Target, a YCII-related domain-containing protein from Mycobacteriaceae: MFLFRLIPPRADFAQTMTDIEQHTMHLHMTYWQELLAAGRVVVYGPVADPEGVWGLGVLRAADRAEALAIAEDDPSVRAGVNTFEVLEIMGGTTG

Starting antibody Fv: VH: EVQLVESGGGLVQPGRSLRLSCTASGFTFSDYWMSWVRQAPGKGLEWVAEIRTEETNYHTEYAESVKGRFTISRDDSKSIVYLQMNSLRTEDTALYYCTRIPQKNRRPNSGGYLYMDVWGKGTTVTVSS VL: DIQMTQSPSSVSASVGDRVTITCRASQSVGFLLNWYQQKPGKAPKLLIYAASNLQSGVPSRFSGSGSGTDFTLTISSLQPEDFASYFCQQTSRRPYTFGGGTKVEME

Co-folded model of the target and the binder:
């Protein structure tokens, strides 16, 4: 399994989105809803970090290359609104 | 100068196979995603397939209409992208373009817009009895 | 699949005219929308990416605008070399569908 962290362009992004950013994040949400429905995601959602809200996804992928391809397809990443991290979860266990 | 030159098109019967090649020059081929787009006679453009780079282990994607029949591949040492077309049908008749997709953002863990900035002149595939 | 509807399908215009072409998506594509020009017997050429970004080497008389579902390509003062077909393409989700095209032809 792989950790996907969606990194906003600024700490208050969730509260200060422009119209273009809101359009982009709507596409982003649809993309992750589709991934979840296809069984490719264990969990996703925003993280209430005191330093600023960021996005979490836990991906079912065979390797890092597959997880990276999923990240590259994220509309918010494609639009350059957000950056990301993809890290392997060593010994990940699901409920 | 950046160039993409397609070859391997021809006239074939339904059910047969063809392999298209696209030779790239004038840029660092291994840094770019590549794709195939086709245009049937008198019709619009249809995206067919894409292939990414070594970073994603050459991840590929296909249009549903060709999935299972077509295979995109690349050889970075030769700067060539291929389209293996099996089980050809009459509806596959088209001019096939090789296209380049730049990766504008060079920072790790970043993406960029998807667009085809350079197109070849195309190679014609005709599938007819 | 996201359907891309271009209008008009053709337009007759004279050199110096302002030409406006529209592209509508069946669902929001954000601003992930490209424009291409194709002259008869030639490969498509990228004009605009991400709704409004002019590709290097493309004349400034070309501009793009819009977001969501409604997009516009404008040629502010048509030149003889601009008689061609124009295609939009969305890239928000696969398949990356193209519009049906708009032919700009001499009046």
């Amino acid at each position: 399994m792989f950790l996907f962290r969606l990194i906003p362009p600024r700490a208050d992004f969730a509260q200060t989105m422009t119209d273009i950013e809101q359009h982009t994040m709507h596409l982003h949400m649809t993309y992750w809803q589709e991934l979840l429905a296809a069984g490719r995601v264990v969990v996703y959602g925003p993280v209430a970090d005191p330093e600023g809200v960021w996005g979490l996804g836990v991906l079912r992928a065979a390797d890092r290359a597959e997880a990276l391809a999923i990240a590259e397809d994220d509309p918010s990443v494609r639009a350059g609104v957000n950056t990301f991290e993809v890290l392997e979860i060593m010994g990940g266990t699901t409920g | 100068e950046v160039q993409l030159v397609e070859s391997g098109g021809g006239l074939v019967q339904p059910g047969r196979s063809l392999r298209l090649s696209c030779t790239a020059s004038g840029f660092t081929f291994s840094d770019y995603w590549m794709s195939w787009v086709r245009q049937a006679p008198g019709k619009g453009l249809e995206w067919v397939a894409e292939i990414r780079t070594e970073e994603t282990n050459y991840h590929t994607e296909y249009a549903e209409s060709v999935k299972g029949r077509f295979t995109i591949s690349r050889d970075d040492s030769k700067s060539i992208v291929y389209l293996q077309m099996n089980s050809l049908r009459t509806e596959d008749t088209a001019l096939y373009y090789c296209t380049r997709i730049p990766q504008k953002n060079r920072r790790p863990n970043s993406g960029g817009y998807l667009y085809m900035d350079v197109w070849g002149k195309g190679t014609t595939v005709t599938v007819s009895s | 699949d996201i359907q891309m509807t271009q209008s008009p399908s053709s337009v007759s215009a004279s050199v110096g005219d302002r030409v406006t072409i529209t592209c509508r998506a069946s669902q929001s594509v954000g601003f992930l929308l490209n424009w291409y020009q194709q002259k008869p017997g030639k490969a498509p050429k990228l004009l605009i990416y991400a709704a409004s970004n002019l590709q290097s080497g493309v004349p400034s008389r070309f501009s793009g605008s819009g977001s969501g579902t409604d997009f516009t390509l404008t040629i502010s003062s048509l030149q003889p070399e601009d008689f061609a077909s124009y295609f939009c393409q969305q890239t928000s989700r696969r398949p990356y569908t193209f519009g049906g095209g708009t032919k700009v032809e001499m009046e």

The starting design sat mainly against the helical target residues L68 to A79, including the charged E72, D73 and R78, and also reached I20, E34 and the strand residue F84. Binder residues carry H: (heavy) or L: (light), target residues have no prefix, and numbering is sequential along each chain. All structures and binding outcomes here were computed, not measured.

## Step 1

H:R107->S and H:L114->I changed CDR-H3, where the arginine grazed T83 and the leucine lay against R78. The variant was predicted to preserve affinity and was not kept. H:I114 still met R78, while H:S107 had no lasting contact, suggesting that the brush with T83 mattered little.

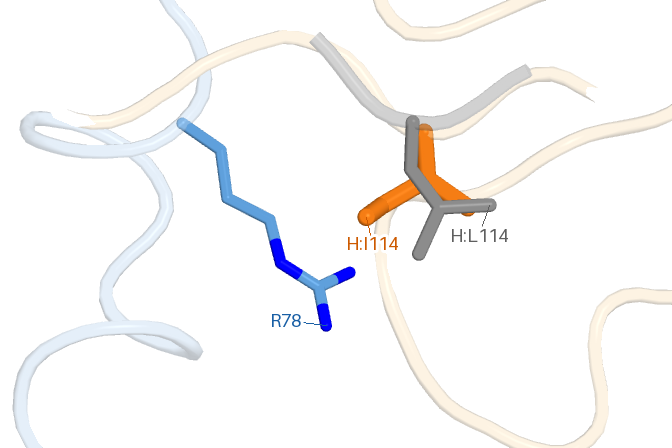
H:L114->I beside R78, with the old side chain gray, the new one orange and target residues blue. The close-ups each come from a single predicted structure, whose polar contacts are dashed; the discussion ignores those that don't recur across predictions.

## Step 2

H:W33->Y in CDR-H1 and H:H59->F in CDR-H2 replaced rings resting on E72 and A69, respectively. The computed call was far worse. Neither new ring could be placed reliably. Aromatic character alone was apparently insufficient at one or both positions.

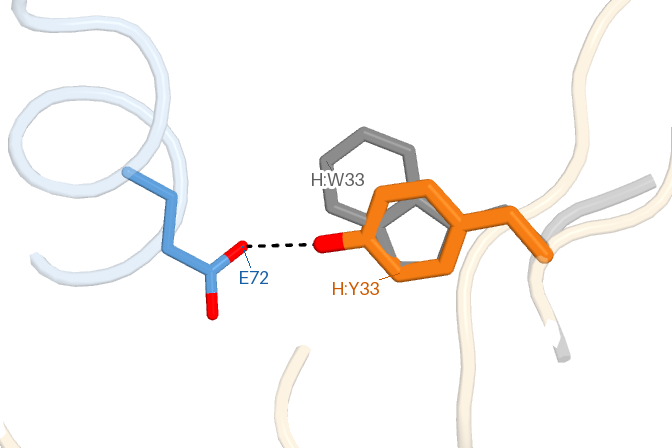
H:W33->Y beside E72.

## Step 3

H:R52->L and L:R94->N replaced arginines that each formed a salt bridge with D73. H:R52 also paired with E72 and hydrogen-bonded to the A69 backbone. The substitutions produced much weaker predicted binding. No dependable pose emerged, plausibly because neutral side chains left the acidic patch without its partners.

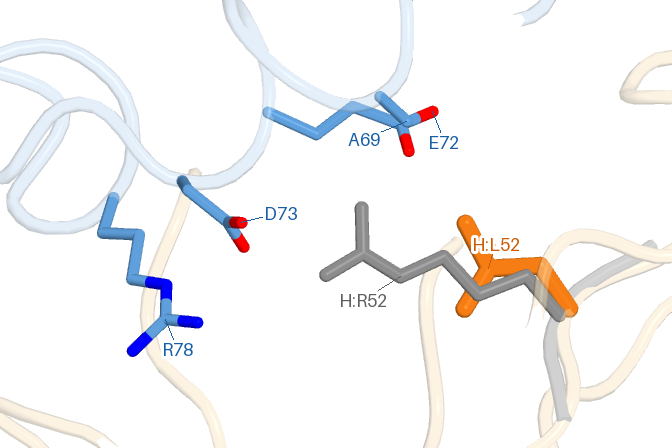
H:R52->L laid onto the earlier pose, with A69, E72, D73 and R78.

## Step 4

H:N109->G removed a CDR-H3 side chain lying against F84, at a position that also shared a backbone hydrogen bond with it. L:R94->L replaced a partner of D73. Against the best design so far, still the start, the pair was predicted to make a far poorer binder. Its placement was uncertain, and either substitution could have been responsible.

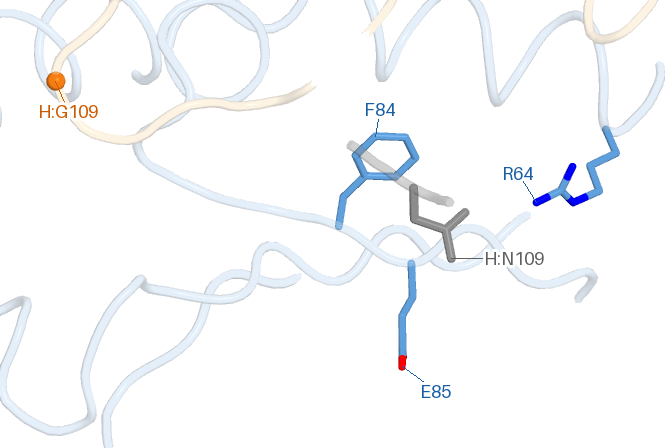
H:N109->G laid onto the earlier pose, with R64, F84 and E85.

## Step 5

H:T56->Y changed a CDR-H2 contact with L68, and L:S28->Q a CDR-L1 residue skimming target H23 and L27. The variant was modelled as strongly affinity-lowering. Tyrosine may have been too bulky beside the helix, but there was no reliable geometry to confirm this.

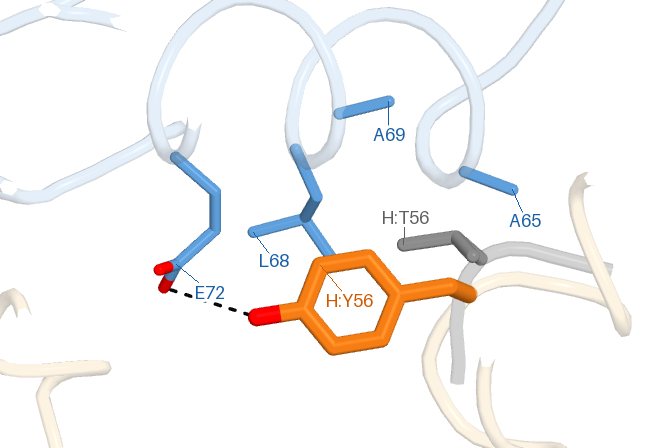
H:T56->Y with A65, L68, A69 and E72.

## Step 6

L:F31->M replaced a CDR-L1 ring packed against I20 and A79, and L:S92->L a CDR-L3 serine just reaching target L27 and R78. The predicted call was better, and this became the best design so far. L:L92 settled against L27 and P75, while L:M31 only brushed I20. Leucine probably covered a hydrophobic patch too large for serine, though neither substitution was tested alone.

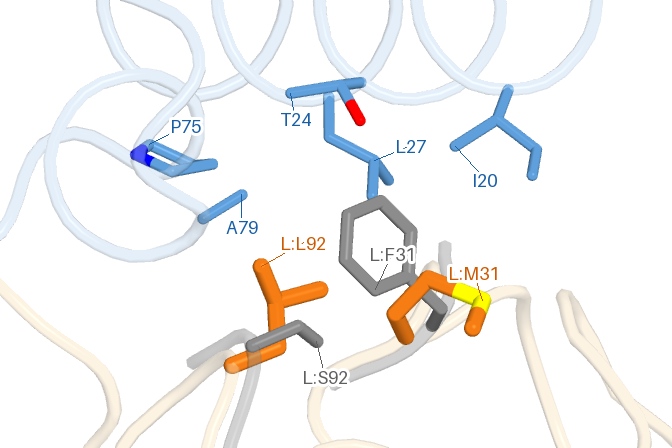
L:S92->L and L:F31->M with I20, T24, L27, P75 and A79.

## Step 7

H:R52->N replaced the arginine bridging E72 and D73, and L:Y96->F a CDR-L3 tyrosine hydrogen-bonded to R78. Together they produced much weaker computed binding. The pose was unresolved; losing the positive charge, the hydroxyl or both was the likely cause.

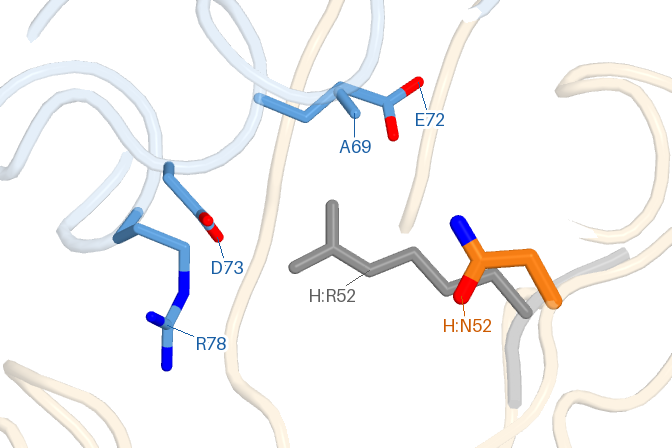
H:R52->N with A69, E72, D73 and R78.

## Step 8

H:E55->D shortened a CDR-H2 acid near the like-charged E72, and L:S28->I enlarged a serine grazing L27. The binder was predicted to be about unchanged, and neither was kept. H:D55 met L68 and L:I28 met H23, but these contacts seemed to add little, and the negative charge remained near E72.

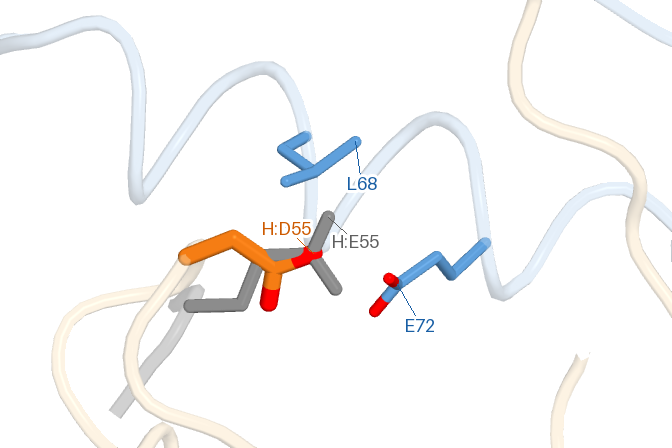
H:E55->D with L68 and E72.

## Step 9

H:N57->M and L:S28->W replaced residues in faint contact with A65 and L27, respectively. The variant was predicted to lower affinity. H:M57 packed against A65, L:W28 covered I20, H23 and L27 and hydrogen-bonded to H23, and H:E55 gained a salt bridge with R64. However, L:R93 lost its salt bridge with E34, L:L92 left P75, and H:Y113 lost its backbone bond to R78. The added bulk may have shifted the binder away from more useful contacts.

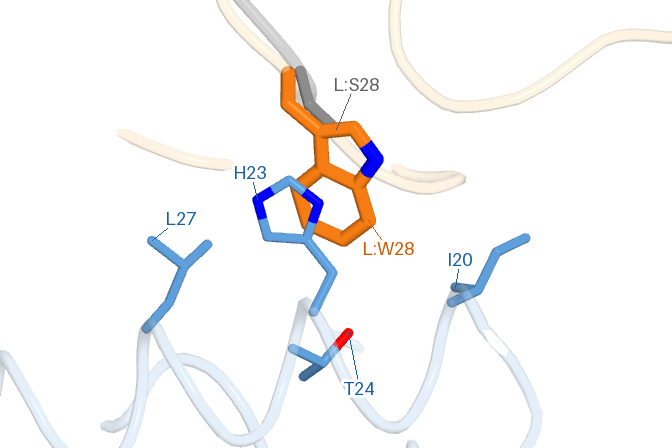
L:S28->W with I20, H23, T24 and L27, the old binder laid onto the new pose.

## Step 10

H:N109->G removed a side chain lying against F84 and E85, while H:G112->D added one where glycine skimmed V77 and R78. The computed call was better, and both were carried forward. H:G109 kept the backbone bond to F84 and H:D112 touched the target only lightly, so the contacts did not explain the gain. Glycine's acceptability here pointed to L:R94->L as the likelier problem in step 4.

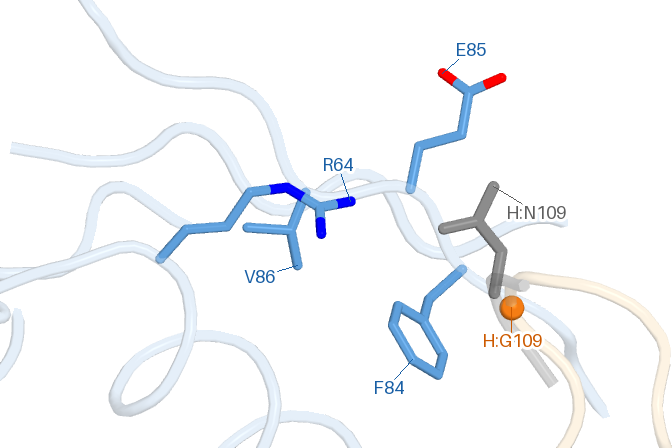
H:N109->G with R64, F84, E85 and V86.

## Step 11

H:T56->M lengthened the residue against L68, and H:G109->I replaced the glycine bonded to the F84 backbone. They produced far weaker modelled binding, with no trustworthy pose. As in step 5, a larger residue at H:56 may have crowded the helix, though branched isoleucine could also have strained CDR-H3.

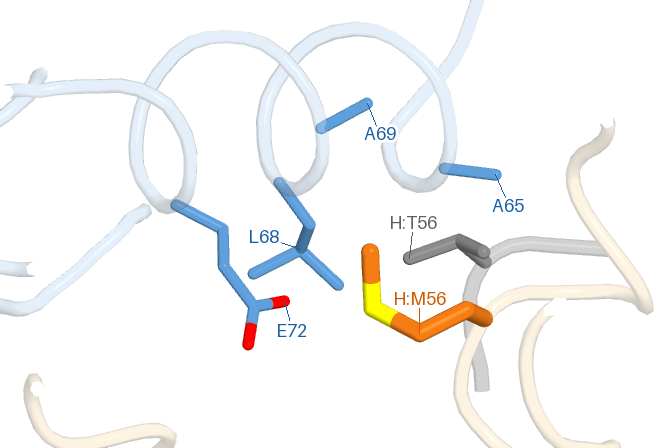
H:T56->M with A65, L68, A69 and E72.

## Step 12

H:G111->L changed a glycine grazing V77, and L:Y96->K the tyrosine hydrogen-bonded to R78. Against the best design so far, the prediction was a far poorer binder. H:L111 gained packing against E72 and V77, but L:K96 put a positive charge beside R78. Trading a hydrogen bond for repulsion probably hurt, although the leucine could have contributed.

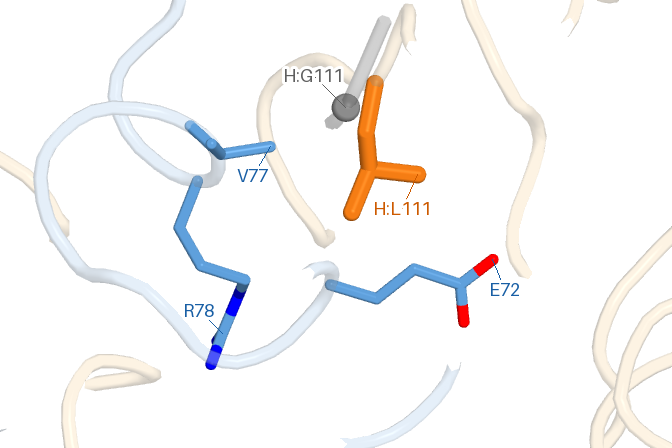
H:G111->L with E72, V77 and R78.

## Step 13

H:Q103->D changed a CDR-H3 residue with no persistent target contact. H:Y113->G removed a ring from a residue that lay against R78 and A79 and hydrogen-bonded to both backbones. The variant was modelled as strongly affinity-enhancing and became the best design so far.

H:G113 kept the backbone bond to R78. New packing joined H:D112 to A79, H:N105 to F84 and H:T56 to A69, while H:G109 lost its bond to F84. H:D103 sat near the like-charged E72, but H:E55 no longer did. Removing the ring may have let the loop settle more favorably, although the two effects were not separated.

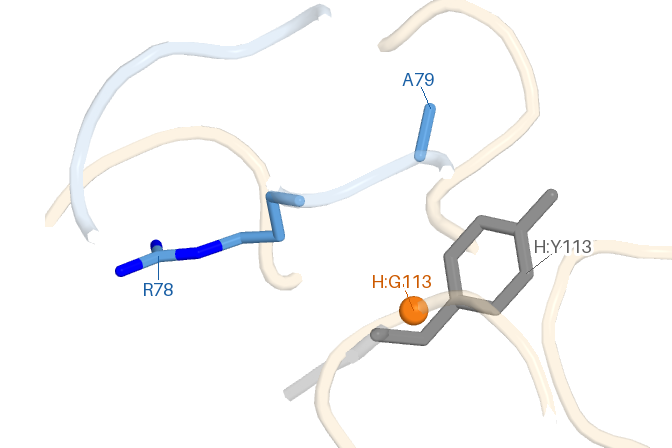
H:Y113->G with R78 and A79.

## Step 14

H:L114->R and L:M31->E put charges in place of hydrophobic contacts with R78 and I20, respectively. The result was weaker predicted binding. H:R114 formed a salt bridge with D73 and bonded to the E72 backbone, but lay against the positive R78. L:E31 made no stable contact, and H:W33 and H:T56 lost their packing against E72 and L68. The new polar bonds apparently did not repay those costs.

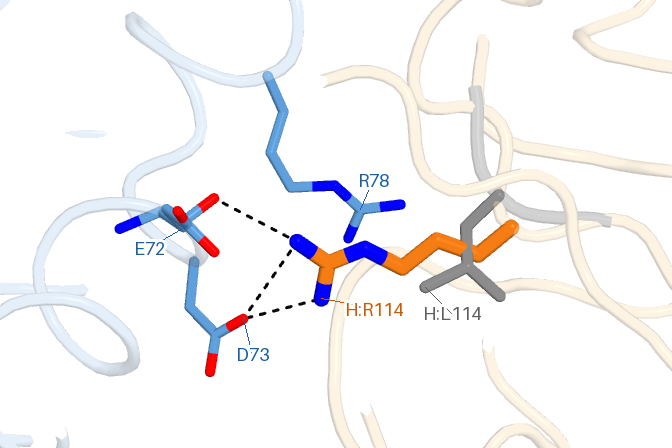
H:L114->R with E72, D73 and R78, the old binder laid onto the new pose.

## Step 15

H:R52->K changed the partner of A69, E72 and D73, and H:E55->W a residue brushing A65 and L68. The computed call was far worse. H:K52 kept both salt bridges but lost the hydrogen bond to the A69 backbone, while H:W55 lay against L68 and bonded to E72. Arginine's branched hydrogen-bonding group may matter beyond its charge, though tryptophan's bulk was another possible cause.

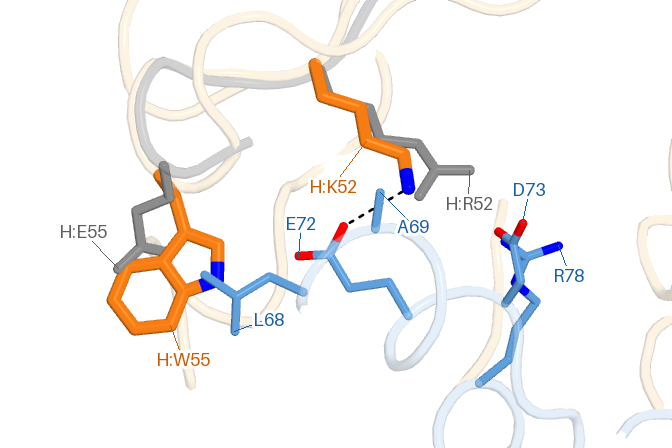
H:R52->K and H:E55->W with L68, A69, E72, D73 and R78.

## Step 16

H:D112->G and H:G113->Y restored two starting residues, where aspartate had rested on A79 and G80 and glycine had bonded to the R78 backbone. This was predicted to leave a much poorer binder than the best design so far. H:Y113 regained A79 and H:G109 its bond to F84, but H:N105 left F84 and H:T56 left A69. Since H:D103 remained, the earlier gains probably depended on H:D112, H:G113 or both.

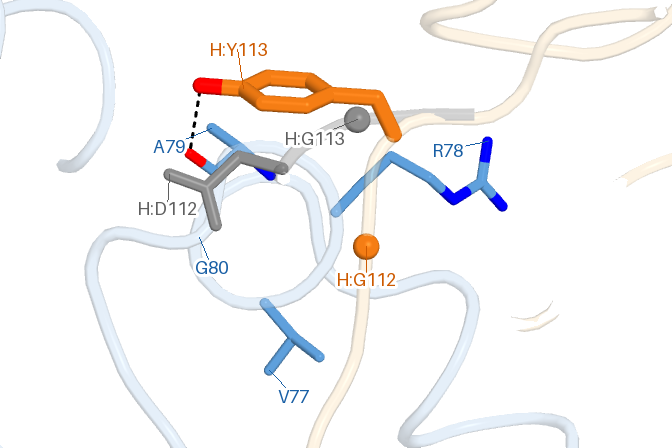
H:G113->Y and H:D112->G with V77, R78, A79 and G80.

## The best design and what the target favors

The step 13 design was best overall: VH: EVQLVESGGGLVQPGRSLRLSCTASGFTFSDYWMSWVRQAPGKGLEWVAEIRTEETNYHTEYAESVKGRFTISRDDSKSIVYLQMNSLRTEDTALYYCTRIPDKNRRPGSGDGLYMDVWGKGTTVTVSS VL: DIQMTQSPSSVSASVGDRVTITCRASQSVGMLLNWYQQKPGKAPKLLIYAASNLQSGVPSRFSGSGSGTDFTLTISSLQPEDFASYFCQQTLRRPYTFGGGTKVEME

It carried L:F31->M, L:S92->L, H:Q103->D, H:N109->G, H:G112->D and H:Y113->G. It was predicted to bind far better than the start, with a confidently modelled interface.

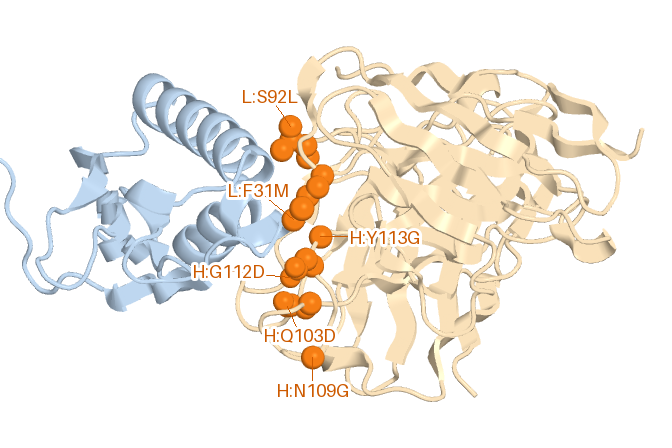
The final complex, with the target pale blue, the binder pale orange and side chains differing from the start as orange spheres.

Because substitutions came in pairs, preferences at single positions remained inferences. The predictions favored arginines facing the target's acids: H:R52 at E72 and D73, L:R94 at D73 and L:R93 at E34. Around R78 they favored neutral partners, with hydrogen bonds from L:Y96 and the backbones of L:T91 and H:G113, and leucine or isoleucine at H:114. Preferred packing came from L:L92 on L27 and P75, a hydrophobic L:31 on I20, and H:W33, H:H59 and a compact H:T56 along L68 to E72. In CDR-H3, they favored H:D112 next to a glycine at H:113.

The predictions argued against replacing H:R52, even with lysine, adding positive charge beside R78 at L:96 or H:114, enlarging H:56, or adding bulk at the rim at the expense of established contacts.